Engineer: The target is nicotinamide-nucleotide amidohydrolase PncC, from Pseudomonadota.

Target sequence: MDTLSPMPALSPTSPAALADLGTPDLVVALAALLQKKGWMLSTAESCTGGLIGAACTELAGSSVWFERGFITYSNAAKTELLGVDAAVIAAHGAVSEPVARAMATGAIAHSPPSRVALAVTGVAGPTGGTAEKPVGTVWFGWSVDGDVRTERRRFDGDRATVRAATVRHALQTLVELLGR

Starting minibinder: MLPGMTEEQRKQRLKDVLTEIYGDEADTIIEQFGEAAEAYAADPSPELEARARELVEQYVALIQLFARSIQRVNQ

Computed backbone of the complex, before any changes:
């Protein structure tokens, strides 16, 4: 929590304001922000297998703001569906900053109505980790009106816990970015 | 389960977030309505009257969306 100042009020979409909200709450806030802006969202999911799209579409009426989801679980799917350069995957691995960035920009390019995209690629476990990318490592990409941001996180816990934390963090960060 | 927050506090936090989101949009519509009303007062026309009516309808739709969102939080 950043130091609070008596002059500026905390933004309702700051990390502190959102920290205690669960995934369904974050989707309600996300829907409100996207509808306010008149923007559509597309998702690019690897390690989450479609869980982000499922969370978004659980909210009734989501078709007015949720455009499509790409489930690019294999490296070939990342290239074929999102245009992620196979050489980039070969050089950096699927769980990497350049791949997360390319997945986010690719989702925009392959979903013309979308002004916003989010992408996740990671090692959910229980196997598949390395010393450099241990189990729980997830790279995120967000494209918001052409501005692309990426982030690396490491989540503790089993496969289900890592996947759920990934879904939550992808959505929370998007709410923060949209609320600026 | 996030420590340090009750379910009622969590619901109130989400309501506060929604209130700000929809409140900003409501303020925009109100400003546009004031501009349309001033323009109409200066030069009455069917086009300016229709614009003002459209803005009222947008405001009503926004209230309905907000009310449904709040109702979801309370469930």
């Amino acid at each position: 929590m950043d130091t609070l100042s008596p002059m500026p009020a905390l933004s309702p979409t700051s990390p502190a304001a959102l920290a205690d909200l669960g995934t369904p709450d974050l989707v309600v806030a996300l829907a409100a922000l996207l509808q306010k802006k008149g923007w559509m969202l597309s998702t690019a999911e690897s390690c989450t297998g479609g869980l982000i799209g499922a969370a978004c579409t659980e909210l009734a009426g989501s078709s007015v703001w949720f455009e499509r989801g790409f489930i690019t679980y294999s490296n070939a799917a990342k290239t074929e569906l999102l245009g992620v350069d196979a050489a980039v995957i070969a050089a950096h691995g699927a769980v990497s900053e350049p791949v997360a960035r390319a997945m986010a920009t690719g989702a925009i390019a392959h979903s013309p109505p979308s002004r916003v995209a989010l992408a996740v690629t990671g090692v959910a476990g229980p196997t598949g980790g390395t010393a450099e990318k241990p189990v729980g490592t997830v790279w995120f990409g967000w494209s918001v009106d052409g501005d692309v941001r990426t982030e690396r996180r490491r989540f503790d816990g089993d496969r289900a816990t890592v996947r759920a934390a990934t879904v939550r963090h992808a959505l929370q960060t998007l709410v923060e970015l949209l609320g600026r | 389960m996030l420590p340090g927050m009750t379910e009622e506090q969590r619901k109130q936090r989400l309501k506060d977030v929604l209130t700000e989101i929809y409140g900003d949009e409501a303020d925009t519509i109100i400003e546009q309505f004031g501009e349309a009303a001033e323009a109409y007062a200066a030069d009455p026309s069917p086009e300016l009257e229709a614009r003002a009516r459209e803005l009222v309808e947008q405001y009503v739709a926004l209230i309905q969306l907000f009310a449904r969102s709040i109702q979801r939080v309370n469930q």

Analyst: All structures and binding outcomes here are computed predictions, not measurements.

Engineer: The first step makes M5F, I21V, L65F and R72K in the binder. Loop residue M5 rests on target D20, and first-helix I21 on target A32 and L33. In the second helix, L65 grazes target Q35, while R72 meets target L59 and hydrogen-bonds to the A60 backbone. Does this weaken or strengthen binding?

Analyst: It weakens predicted binding, so the starting design remains the reference. No reliable pose emerges, and no single substitution can be blamed.

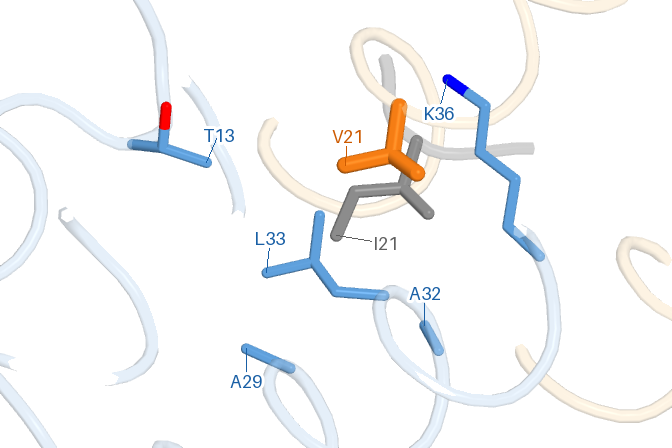
I21V is shown with target T13, A29, A32, L33 and K36, with the old side chain gray, the new one orange and the target blue. Throughout, dashed lines are the polar contacts of just the one model drawn; a bond that most other predictions lack is treated as absent in the text.

Engineer: Next come M1P, L2P, K15I and Y22F. Only Y22, in the first helix, has a steady contact, with target A32. Where does this variant stand?

Analyst: Far ahead in predicted binding, and it becomes the reference. F22 lies against target A32 and K36, and P2 reaches target D20. Binder E25 gains a salt bridge to K36, and I21 trades target A32 for T13 and K36, though binder V17 and L18 lose contacts. Dropping the hydroxyl may suit the ring to alanine and lysine's hydrocarbon stem, but its effect isn't isolated.

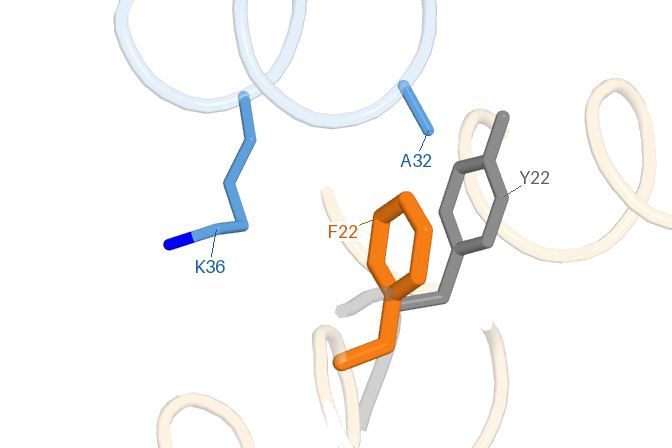
Y22F is shown with target A32 and K36.

Engineer: Binder E20, in the first helix, leans on target P12. Should I expect E20G to leave binding intact, or change it?

Analyst: Expect a change for the better, which is carried forward. Glycine hardly reaches P12. Perhaps a carboxylate is unwelcome beside that nonpolar ring, but the contacts don't settle it.

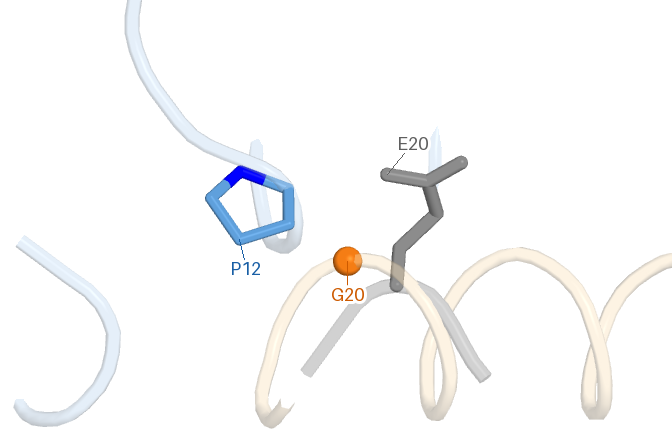
E20G is shown with target P12.

Engineer: Now R10H, L14K, I21K and E25W, along the first helix. R10 forms a salt bridge with target D25, and E25 with target K36. L14 sits on target L21, D25 and V28, and I21 on target T13, L33 and K36. Tell me if these compromise binding.

Analyst: Yes, severely in the prediction, leaving no dependable pose. Charging two hydrophobic positions while removing salt-bridge partners is a likely cause.

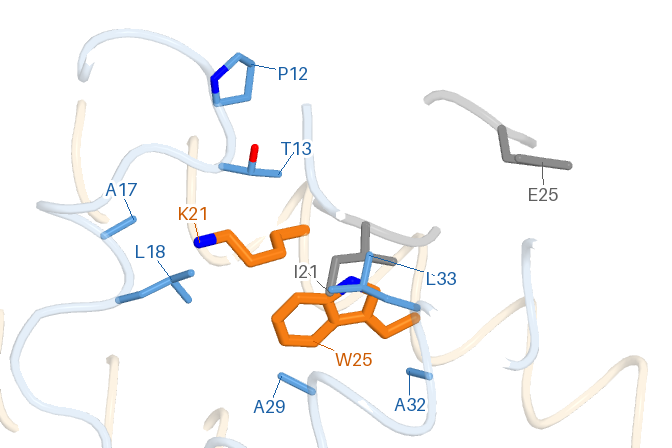
I21K and E25W are shown with target P12, T13, A17, L18, A29, A32 and L33.

Engineer: Take R13W, I21Y, E25Q and S69L. First-helix R13 pairs with target D20 and touches target L21, second-helix S69 brushes target V28 and A32, and I21 and E25 sit as before. Is binding weaker or stronger?

Analyst: Much weaker, as modelled, with the binder's placement uncertain. Lost charge pairs and crowding by larger side chains could both contribute.

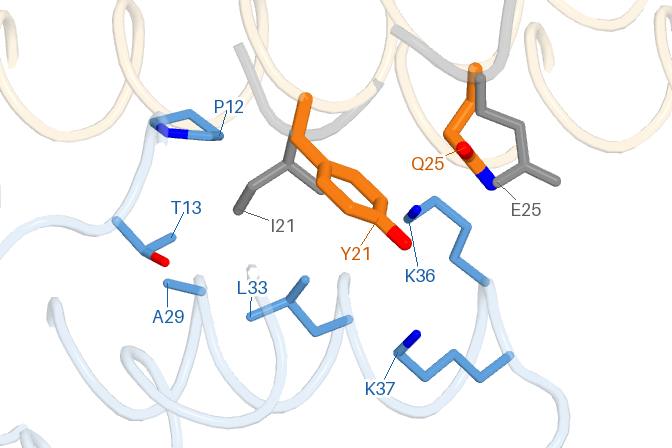
I21Y and E25Q are laid onto the earlier pose beside target P12, T13, A29, L33, K36 and K37.

Engineer: With P2E, R10Y, L14Y and E25D, we alter the proline on target D20, both residues on target D25, and the partner of target K36. Where does that stand against the reference?

Analyst: Far behind in computed binding, without a trustworthy pose. E2 might repel target D20, and the tyrosines may be too bulky, but these effects can't be separated.

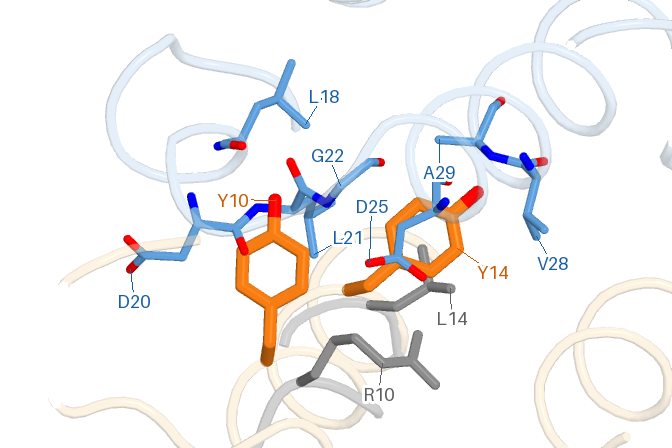
L14Y and R10Y are laid onto the earlier pose beside target L18, D20, L21, G22, D25, V28 and A29.

Engineer: P2W, M5Q and L14P replace the loop residues on target D20 and the leucine on target L21, D25 and V28. Should binding stay intact?

Analyst: It is predicted to change for the worse. The binder sits differently, with none of the new residues in steady contact. Proline may disrupt the first helix, since it lacks a backbone amide hydrogen.

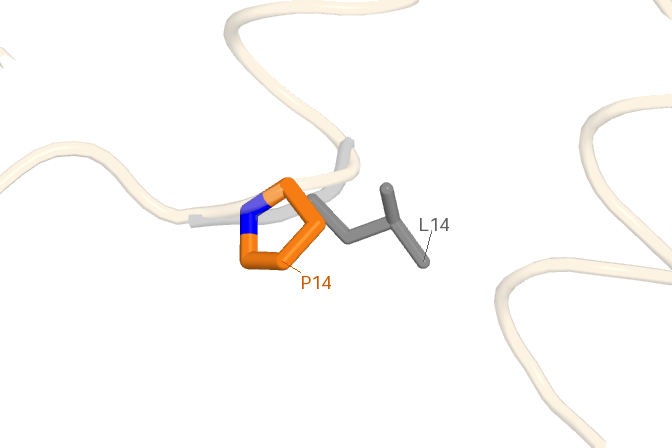
L14P is shown with the old binder laid onto the new pose and no target residue near enough to draw.

Engineer: Consider I21E, F22N, L65I and R72F. In the reference, I21, F22 and L65 all touch target K36, while R72 rests on target V28 and L59 and hydrogen-bonds to Q35 and the A60 backbone. Is binding compromised?

Analyst: Yes, the predicted loss is large. The pose changes, and all the substituted positions lose steady contact. Polar replacements for I21 and F22 plausibly spoil a hydrophobic face.

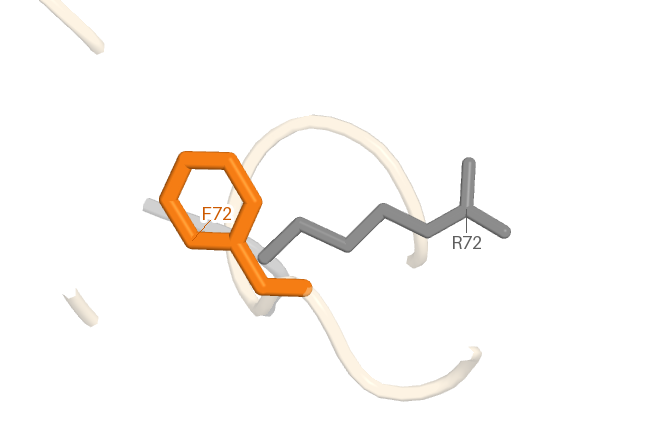
R72F is shown with the old binder laid onto the new pose and no target residue near enough to draw.

Engineer: Does I21D alone, replacing the isoleucine against target T13, L33 and K36, weaken or strengthen binding?

Analyst: It greatly weakens predicted binding, and no convincing pose remains. This isolates position 21. A short, charged aspartate probably cannot cover L33 and is costly to strip of water, even with K36 nearby.

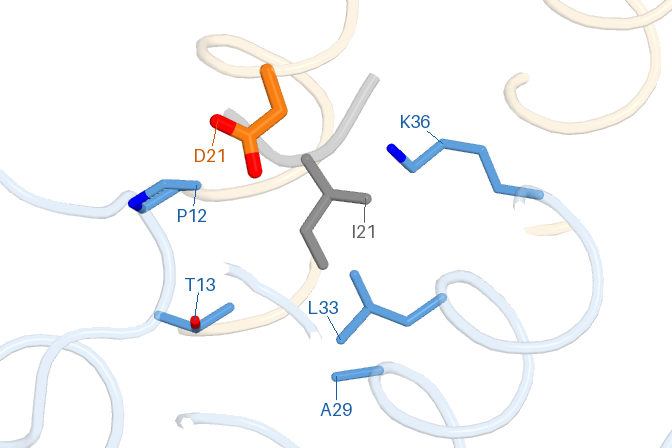
I21D is laid onto the earlier pose beside target P12, T13, A29, L33 and K36.

Engineer: L14A shortens the side chain lying across target L21, D25 and V28. Where does it stand?

Analyst: Far behind the reference in the prediction, with no settled placement. A methyl group likely cannot span target L21 and V28 as leucine does, which points to position 14 as another hydrophobic anchor.

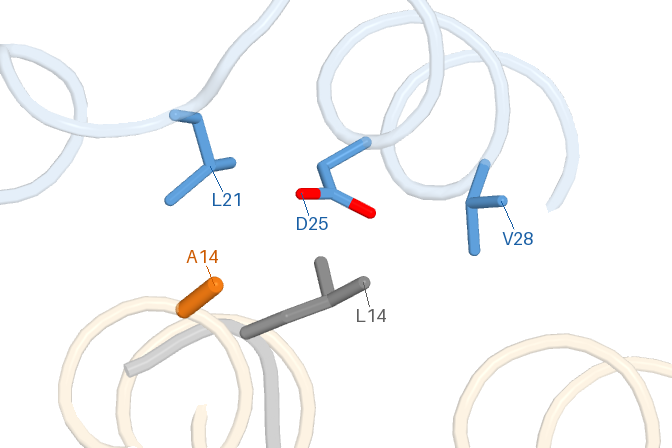
L14A is shown with target L21, D25 and V28.

Engineer: Next are R10L, R13Y, L65V and R72K. R10 and R13 pair with target D25 and D20, L65 touches target Q35 and K36, and R72 bonds to target Q35 and A60. Should I expect a change?

Analyst: Expect a large one for the worse, with no reliable pose. Removing the positive charges facing those aspartates may be responsible, though the second-helix substitutions could contribute.

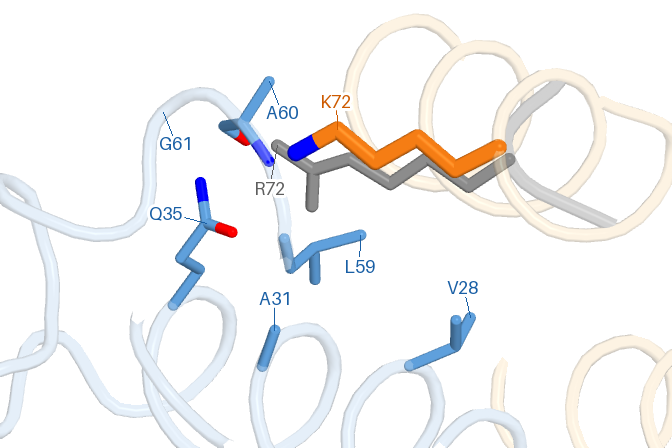
R72K is laid onto the earlier pose beside target V28, A31, Q35, L59, A60 and G61.

Engineer: Tell me if R13K alone compromises binding, given the arginine's contacts with target D20 and L21.

Analyst: No, predicted binding is about the same, and the reference keeps R13. Lysine preserves the D20 salt bridge without the L21 contact, suggesting that charge matters more here than arginine's shape.

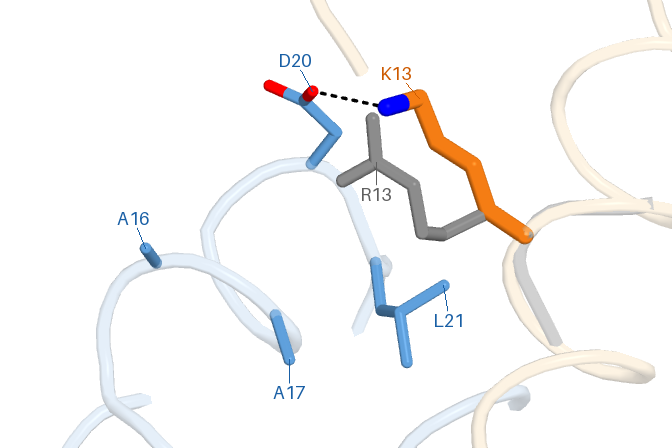
R13K is shown with target A16, A17, D20 and L21.

Engineer: R13L, E25K and L65F replace the salt-bridge partners of target D20 and K36, plus the leucine on target Q35 and K36. Weaker or stronger?

Analyst: Far weaker by prediction, and the pose is unresolved. Leucine cannot pair with D20, and K25 would put a like charge near K36, so either could hurt.

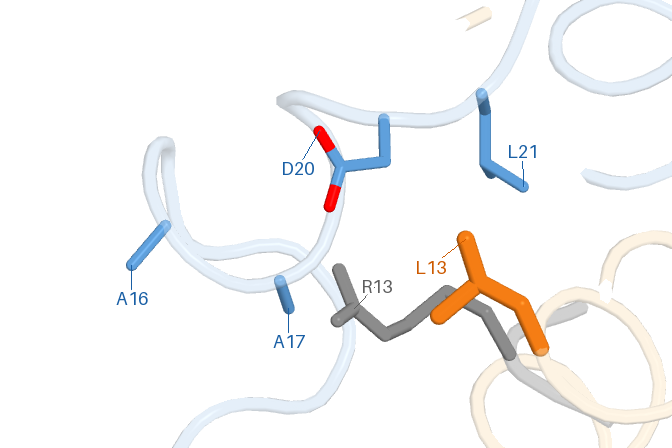
R13L is shown with target A16, A17, D20 and L21.

Engineer: Now E25D, D27N and R72A. E25 pairs with target K36, first-helix D27 has no steady contact, and R72 reaches target V28, Q35, L59 and A60. Where does this variant stand?

Analyst: Ahead in predicted binding, making it the new reference. Binder D25 keeps the salt bridge, and I21 gains a backbone hydrogen bond to target K36. A72 touches only target V28, so the arginine's hydrogen bonds appear dispensable. Shorter side chains may let the binder settle closer, but the credit belongs to the set.

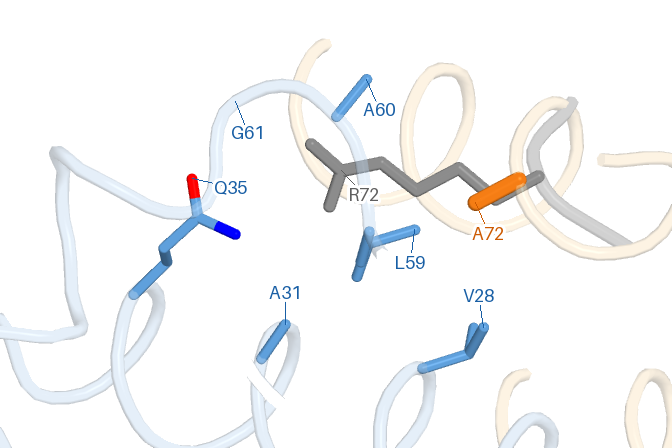
R72A is shown with target V28, A31, Q35, L59, A60 and G61.

Engineer: This step makes L14F, V17T, L62I and A72K. L14 lies on target L21, D25 and V28, and V17 on target L18. In the second helix, L62 meets target K36 and A72 target V28. Should binding stay intact or change?

Analyst: It is computed to worsen sharply, with no credible pose. Phenylalanine may overfill the leucine's space, and threonine brings a hydroxyl to a nonpolar contact, though neither is tested alone.

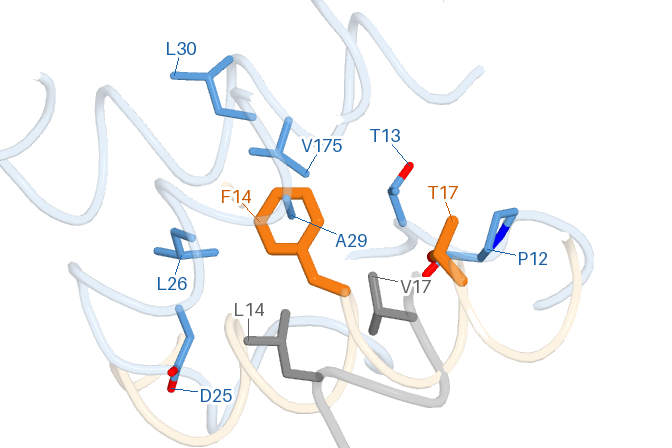
V17T and L14F are laid onto the earlier pose beside target P12, T13, D25, L26, A29, L30 and V175.

Engineer: Binder T19, in the first helix, has no lasting target contact. Does T19R compromise binding?

Analyst: No, modelled binding is essentially intact, and the reference stays. Arginine makes no steady contact either, which probably explains the indifference.

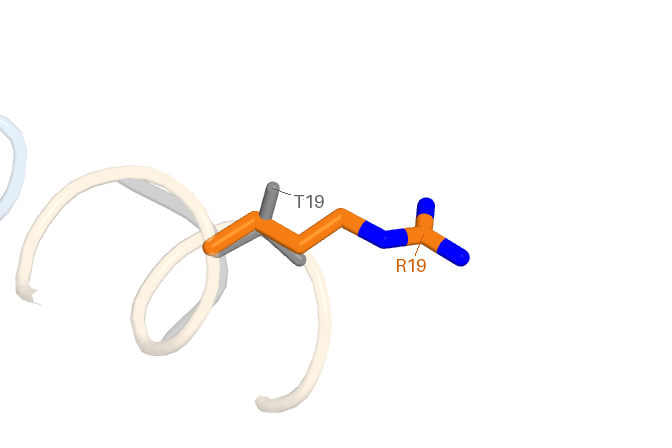
T19R is shown with no target residue near enough to draw.

Engineer: Which design is best overall?

Analyst: The one carrying M1P, L2P, K15I, E20G, Y22F, E25D, D27N and R72A. It is predicted to bind far better than the start, with a confidently modelled interface.

Final sequence: PPPGMTEEQRKQRLIDVLTGIFGDDANTIIEQFGEAAEAYAADPSPELEARARELVEQYVALIQLFARSIQAVNQ

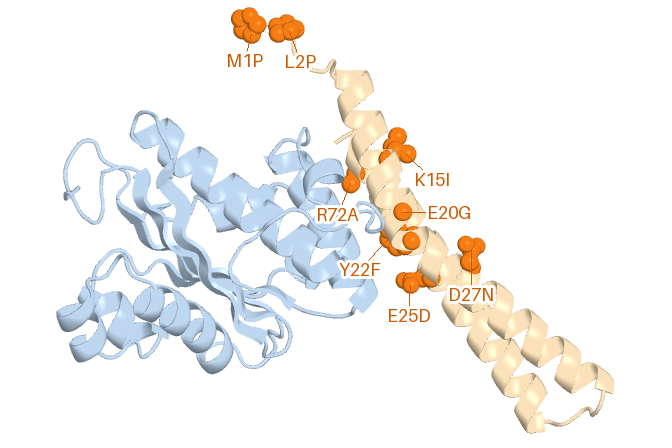
The final complex is shown with the target pale blue, the binder pale orange and side chains that differ from the start as orange spheres.

Engineer: What does this target want from a binder?

Analyst: The predictions favor a helix with medium-sized aliphatic anchors: L14 against target L21, D25 and V28, and I21 against target T13, L33 and K36. Single substitutions support both. With less direct evidence, binder V17, L18, F22, L62 and L65 extend that nonpolar face, and alanine suffices at 72.

Around it, they favor complementary charges: arginine or lysine at 13 for target D20, an acid at 25 for target K36, and probably arginine at 10 beside target D25. They disfavor shrinking position 14 to alanine or placing aspartate at 21. Judging only from combined substitutions, they also disfavor other charges or aromatic rings at either anchor, proline at 14, and removing or reversing the flanking charges.